The starting design is an antibody Fv modelled against an RNA-binding S4 domain-containing protein from Sphingomonadales. All structures and binding outcomes here come from computation, not measurement.

Target: MRIDRLLWMLRMAKTRSQAQALVAKGHVRLNGRRVLRAACGVGTGDVLVLPMASGVRVIAIDALPARRGPADEARRHYHEIESVSQQATDA

Starting design: VH: QVQLVQSGAEVKKPGSSVKVSCKASGYTFSKYAIHWVRQAPGQGLEWMGEIISRFGIRDYNQRFKGRVTITADESTSTAYMELSSLRSEDTAVYYCARARNLFSGELDIWGQGTLVTVSS VL: DIVMTQTPLSLSVTPGQPASISCRSSQSLLSELQFDNLHWYLQKPGQSPQLLIYEVSNRASGVPDRFSGSGSGTDFTLKISRVEAEDVGVYYCMQYGYLPGTFGQGTKLEIK

Here is the predicted structure of the unmutated complex.
Amino acid sequence: MRIDRLLWMLRMAKTRSQAQALVAKGHVRLNGRRVLRAACGVGTGDVLVLPMASGVRVIAIDALPARRGPADEARRHYHEIESVSQQATDA
Amino acid sequence: QVQLVQSGAEVKKPGSSVKVSCKASGYTFSKYAIHWVRQAPGQGLEWMGEIISRFGIRDYNQRFKGRVTITADESTSTAYMELSSLRSEDTAVYYCARARNLFSGELDIWGQGTLVTVSS
Amino acid sequence: DIVMTQTPLSLSVTPGQPASISCRSSQSLLSELQFDNLHWYLQKPGQSPQLLIYEVSNRASGVPDRFSGSGSGTDFTLKISRVEAEDVGVYYCMQYGYLPGTFGQGTKLEIK
Repeated sequence: MRIDRLLWMLRMAKTRSQAQALVAKGHVRLNGRRVLRAACGVGTGDVLVLPMASGVRVIAIDALPARRGPADEARRHYHEIESVSQQATDA
Repeated sequence: QVQLVQSGAEVKKPGSSVKVSCKASGYTFSKYAIHWVRQAPGQGLEWMGEIISRFGIRDYNQRFKGRVTITADESTSTAYMELSSLRSEDTAVYYCARARNLFSGELDIWGQGTLVTVSS
Repeated sequence: DIVMTQTPLSLSVTPGQPASISCRSSQSLLSELQFDNLHWYLQKPGQSPQLLIYEVSNRASGVPDRFSGSGSGTDFTLKISRVEAEDVGVYYCMQYGYLPGTFGQGTKLEIK
């Protein structure tokens, strides 16, 4: 699924244009790599770092949504990962 | 006392590499990003890149075309910037700086600077 | 890359008089989901840069209230209500809304 559509469906952005703007700034990460294109594909098992004014969110995608539903429906498609960002382990 | 202390001045030949160290003290190193900024003599500031160790993130200004490598050693609270294939236009003062927020780029603490002179 | 354009590039001010420095970005820095990543730095003669204003309008710790920042989108302003001798140096705006981060060319403030 396109990352801009996914972020909109998961209610990380209010509009698809807002999701596209967030991606265009270059701070979003997918599996540790920068995402610069709103059409970038995201699938189940992928990990996103979303640096937002409300806070930095690290989420794992558990399932792709079929629609932009209510917030509680959206939250069933991902979970917050705290240990993954902390597992940038030093030797 | 929160501070960043950089390694001493260096004189290098064209085509060589330089590695500048930046030792942090007075705060929890892993909680903050480290940025690198340079300033050629009589010129303005140029952002080189950053390391955000918490997320394993390293970002580089593409103007350097892969000549910059930024690393950190959390056990010694030290960041490093290595610039390879040095040219005379790389003669500059190199600064490390701490960003208070991981993705805002507000550089609240700066090192003293390291002069790197590239001459034949 | 975002180009940050400062005006003026040099400013000579009588002590006690106001000063104003403009910074314009080549693209809007407006963000609904991220920080307003426009910052101002002062580099005093022979020193490292120091943070003055972060996120457009917030004074950094220890910065006198005669310094203020404002702006939105593409146009940003740093104002000094009454210039003092210790304010001499080069002022830089910096954006980090887009990677790579970029600085303006600098504005040199001198005392008349």

Numbering runs sequentially along each chain, not by an antibody scheme. Binder residues carry the prefix VH or VL, and unprefixed residues belong to the target.

In CDR-L1, VL L33 nestles among A13, Q18, L22 and M52, while CDR-L3 makes backbone hydrogen bonds to K25 and H27. VH F103 of CDR-H3 lies against H27, P51 and V56. In CDR-H2, VH F55 covers V56 and V58, and VH I57 and VH D59 meet R29.

## Candidate 1: VL L30->E

This mutation puts an acid in place of a CDR-L1 leucine that grazes K25. With it installed, the design is predicted to be an equivalent binder. Glutamate also only brushes the lysine, probably too loosely for their opposite charges to help. The starting design stays.

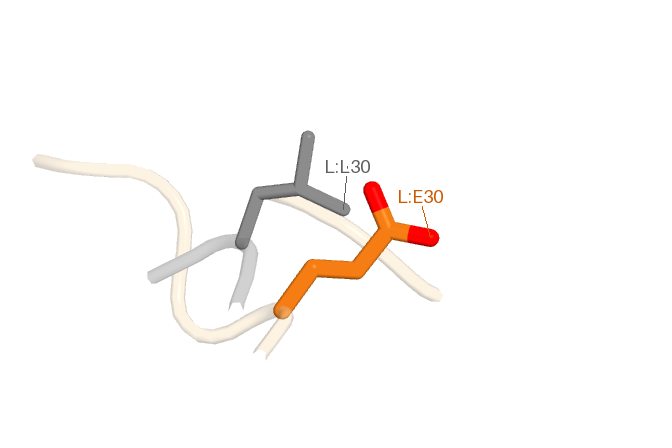
VL L30->E, with the old side chain gray and the new one orange; target residues, blue in close-ups, are too distant to appear. The close-ups each come from a single predicted structure, whose polar contacts are dashed; a bond that most other predictions lack is treated as absent in the text.

## Candidate 2: VL F35->L

VL F35 of CDR-L1, which rests on A53, becomes leucine. The computed verdict is essentially unchanged binding. Leucine keeps that contact, and VL L29 gains a backbone hydrogen bond to K25. The small alanine apparently needs no aromatic partner. The mutation is not kept.

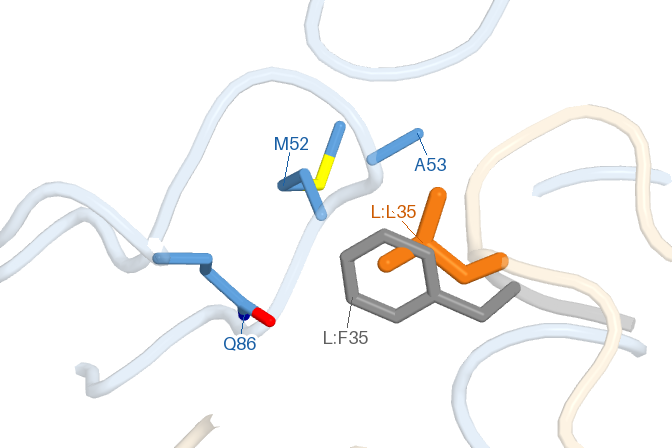
VL F35->L with target M52, A53 and Q86.

## Candidate 3: VL Y98->K

Lysine replaces a CDR-L3 tyrosine lying against the helical residues A24 and K25. This variant is expected to lose much of its affinity and is set aside. It has no reliable modelled pose, but a positive charge beside K25 is plausibly a poor exchange for a broad ring.

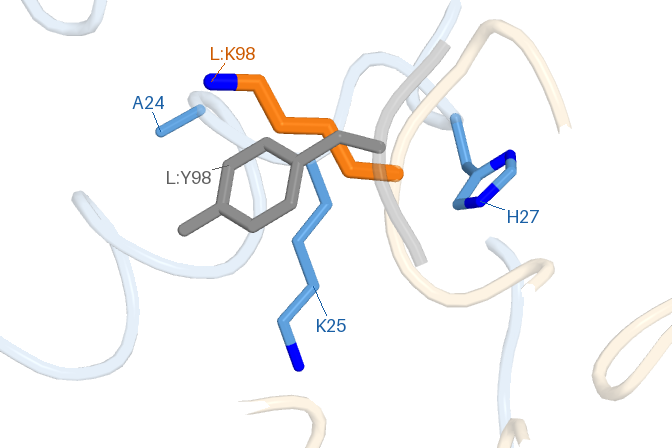
VL Y98->K with target A24, K25 and H27.

## Candidate 4: VH S104->R

VH S104 of CDR-H3, which has no consistent target contact, becomes arginine. Provided this mutation is present, the binder's hold is predicted to tighten. Arginine hydrogen-bonds to the A53 backbone and to Q86, which it also lies against, while VH R100 gains a hydrogen bond to the A88 backbone. The longer side chain probably spans a gap that serine cannot. This becomes the best design so far.

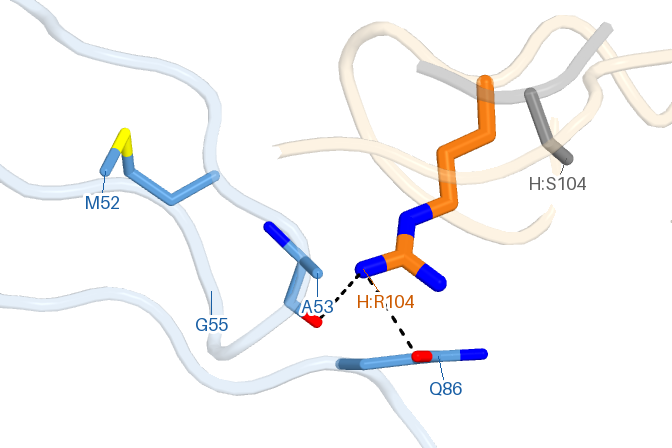
VH S104->R with target M52, A53, G55 and Q86.

## Candidate 5: VH R104->Y

Tyrosine replaces the arginine that links A53 and Q86. With it installed, the design is modelled as a far inferior binder. Tyrosine hydrogen-bonds to the M52 backbone but gives up both former partners, and the bonds from VH R100 to A88 and VL L30 to K25 vanish. Size alone seems insufficient without arginine's flexibility and multiple hydrogen-bond donors. Arginine stays.

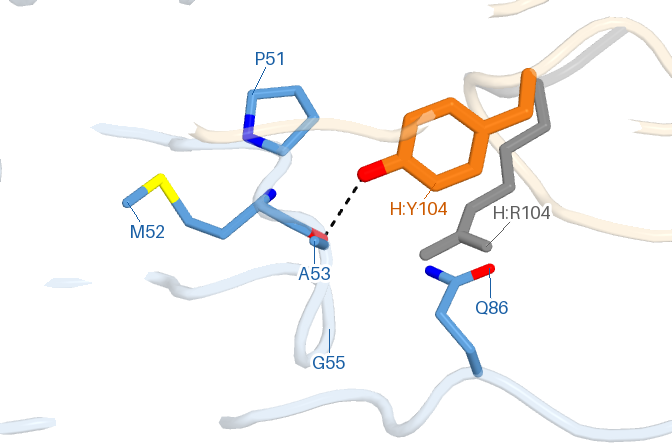
VH R104->Y with target P51, M52, A53, G55 and Q86.

## Candidate 6: VH I57->Q

VH I57, which leans on R29, becomes glutamine. The predicted verdict is sharply reduced binding. The pose is too uncertain to assign contacts, though a polar amide may suit the arginine's hydrocarbon stem less well. Isoleucine is retained.

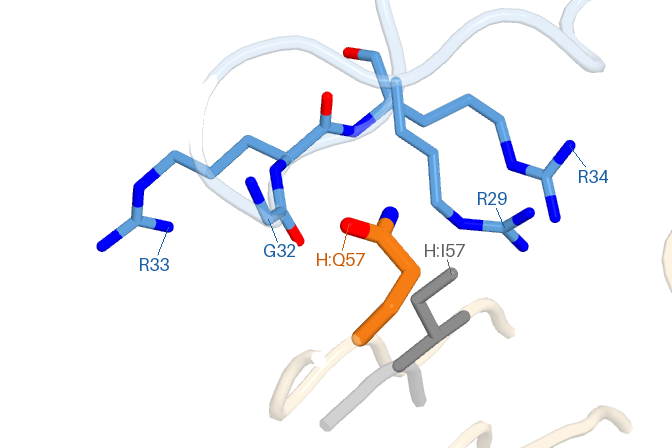
VH I57->Q with target R29, G32, R33 and R34.

## Candidate 7: VH Y32->F

This mutation removes the hydroxyl from a CDR-H1 tyrosine that touches and hydrogen-bonds to Q87. The variant is expected to roughly keep the affinity of the best design so far. Phenylalanine meets D90 instead, and VH R100 loses its bond to A88, suggesting that these contacts with the target's tail are exchangeable. Tyrosine stays.

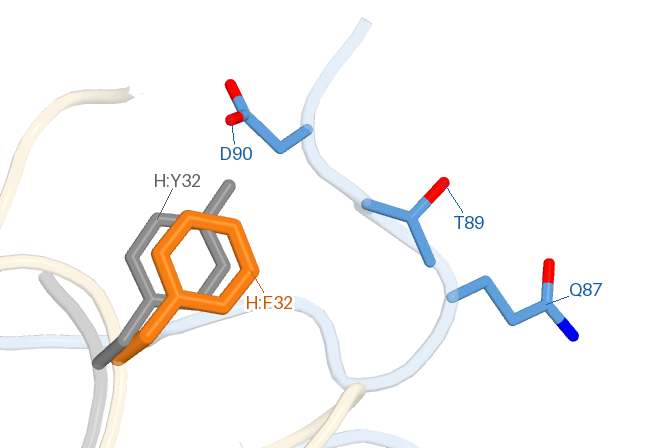
VH Y32->F with target Q87, T89 and D90.

## Candidate 8: VL Q34->G

Glycine replaces a CDR-L1 glutamine that sits against L22 and hydrogen-bonds to the P51 backbone. With glycine present, the modelled hold loosens. Only a faint touch on A53 remains at this position. Contacts appear elsewhere, but others go, including the hydrogen bond from VL E32 to Q18. Glutamine probably anchors the loop, and it is kept.

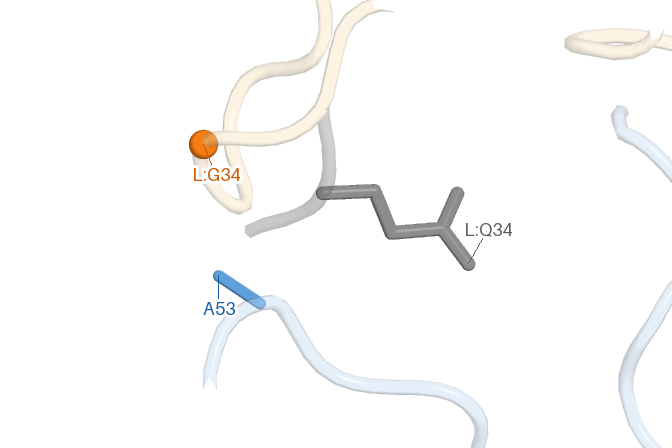
VL Q34->G near target A53, with the old binder laid onto the new pose.

## Candidate 9: VL L29->W

VL L29 of CDR-L1, in marginal contact with K25, becomes tryptophan. With this installed, the design is predicted to bind about equally well. Tryptophan's backbone and VL Q34 both hydrogen-bond to K25, while VH R104 loses its bond to A53. The large ring appears to add no packing and is not carried forward.

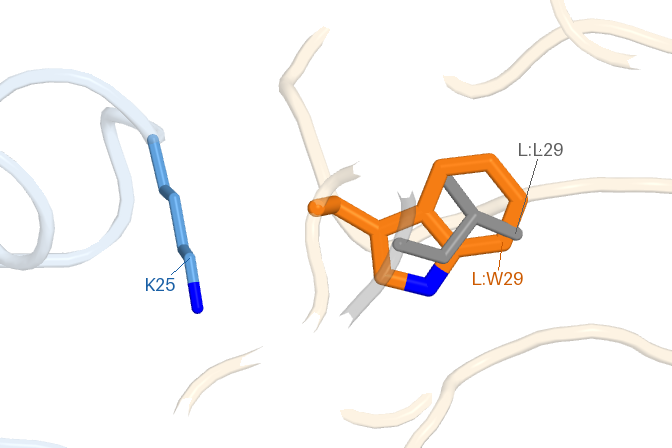
VL L29->W with target K25.

## Candidate 10: VH I57->M

Methionine replaces the isoleucine beside R29. The computed verdict is reduced binding. Methionine still meets R29 and also reaches V49, so its contacts do not explain the decline. Since glutamine also fares poorly, the position may prefer a compact, branched side chain to a long, flexible one. Isoleucine stays.

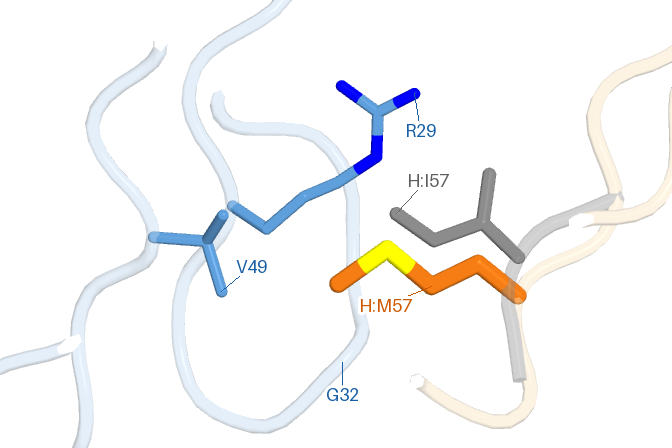
VH I57->M with target R29, G32 and V49.

## Candidate 11: VL L30->S

VL L30, whose backbone hydrogen-bonds to K25 in the best design so far, becomes serine. This variant is predicted to gain affinity. Serine only skims K25 in this model, so the contacts leave the gain unexplained. The mutation is carried forward with VH S104->R.

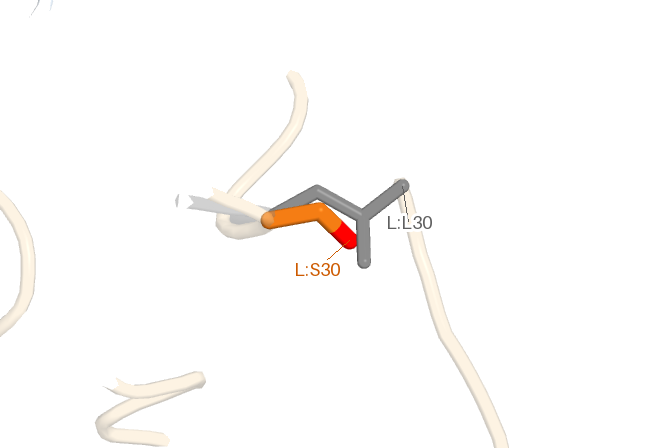
VL L30->S, with no target residue near enough to draw.

## Candidate 12: VL F35->P

Proline replaces VL F35, which now touches both A53 and Q86. Provided proline is present, the hold is expected to tighten. It keeps only the A53 contact, and VH R100 and VH N101 lose some packing against the tail. Contacts do not account for the gain, but proline may steady CDR-L1 in a way that phenylalanine and leucine cannot. It joins the best design so far.

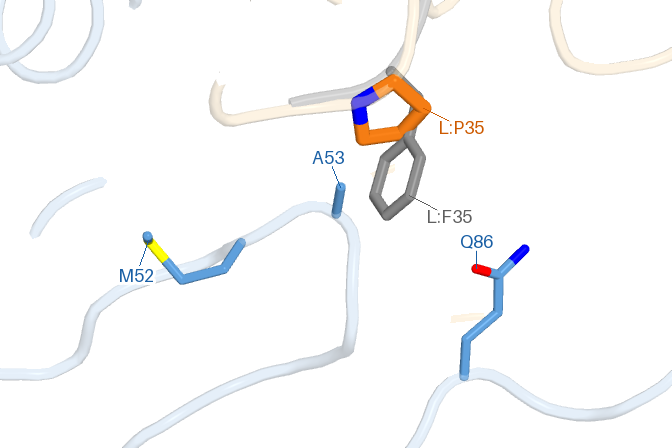
VL F35->P with target M52, A53 and Q86.

## Candidate 13: VH D59->S

VH D59, the salt-bridge partner of R29, becomes serine. With serine installed, the design is predicted to be a much inferior binder. No dependable pose emerges, but loss of the charge pair is the likely cause. Aspartate is retained.

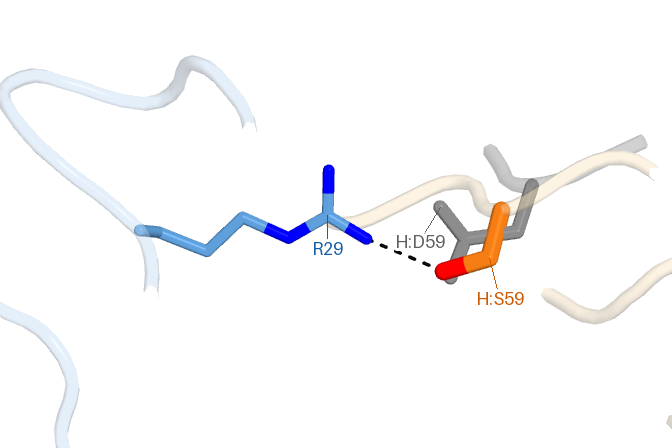
VH D59->S with target R29.

## Candidate 14: VL Y98->L

Leucine replaces the tyrosine spanning A24 and K25. The modelled verdict is greatly reduced binding. Leucine reaches only K25, and backbone hydrogen bonds from VL L99 to K25 and VH R100 to Q87 disappear. Together with the lysine result, this suggests that the ring both covers the helix and positions CDR-L3. Tyrosine stays.

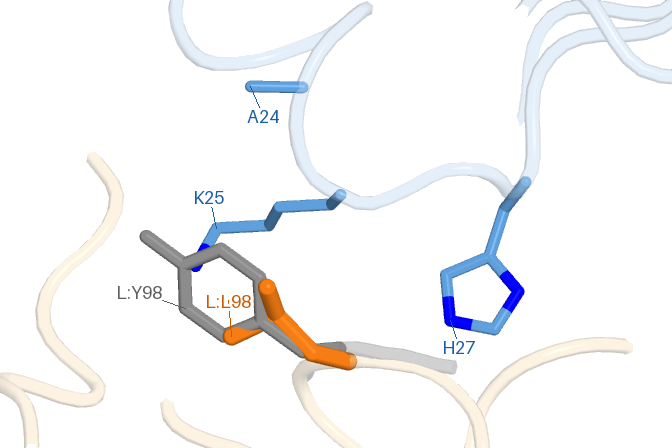
VL Y98->L with target A24, K25 and H27.

## Candidate 15: VL S30->Y

VL S30, now hydrogen-bonded to K25 through its backbone, becomes tyrosine. The variant is expected to keep about the same affinity. The bond persists, as it requires no particular side chain, and tolerance of a ring argues against small size as the reason for serine's earlier gain. Serine remains.

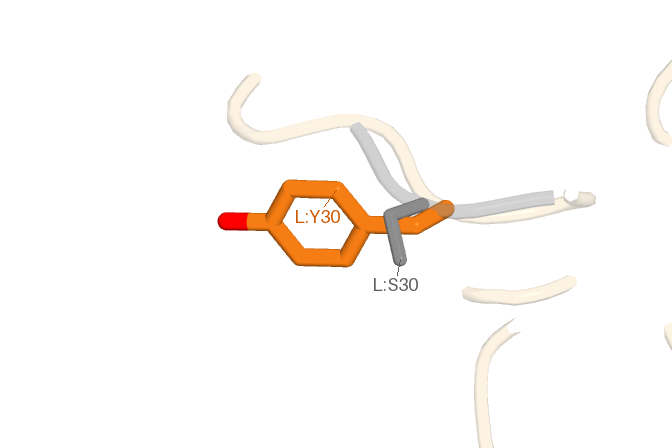
VL S30->Y, with no target residue near enough to draw.

## The resulting design

The best design overall is candidate 12, combining VH S104->R, VL L30->S and VL F35->P. It is predicted to bind far better than the start, with moderate confidence in its modelled interface.

Final design: VH: QVQLVQSGAEVKKPGSSVKVSCKASGYTFSKYAIHWVRQAPGQGLEWMGEIISRFGIRDYNQRFKGRVTITADESTSTAYMELSSLRSEDTAVYYCARARNLFRGELDIWGQGTLVTVSS VL: DIVMTQTPLSLSVTPGQPASISCRSSQSLSSELQPDNLHWYLQKPGQSPQLLIYEVSNRASGVPDRFSGSGSGTDFTLKISRVEAEDVGVYYCMQYGYLPGTFGQGTKLEIK

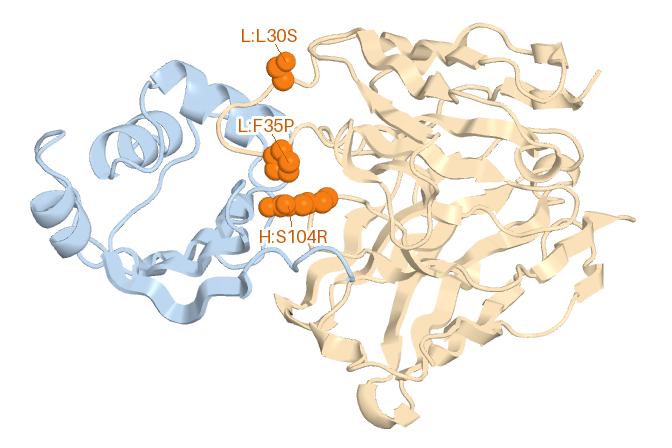
The whole final complex, with the target pale blue, the binder pale orange and side chains that differ from the start as orange spheres.

Against this target, the predictions favor an acid at VH 59 and a branched hydrophobic residue at VH 57 to meet R29, and a tyrosine ring at VL 98 over A24 and K25. They favor hydrogen-bond donors that reach the backbone from P51 to A53: glutamine at VL 34, and arginine at VH 104, which also engages Q86. In CDR-L1, proline suits VL 35, and serine or tyrosine suits VL 30. VL L33, VL L99, VH F55 and VH F103 supply hydrophobic packing in both the starting and final models, although no mutation tests them.

The predictions argue against removing the charge at VH 59, placing long, flexible side chains at VH 57, giving up the ring at VL 98, stripping the side chain from VL 34, or trading arginine for tyrosine at VH 104.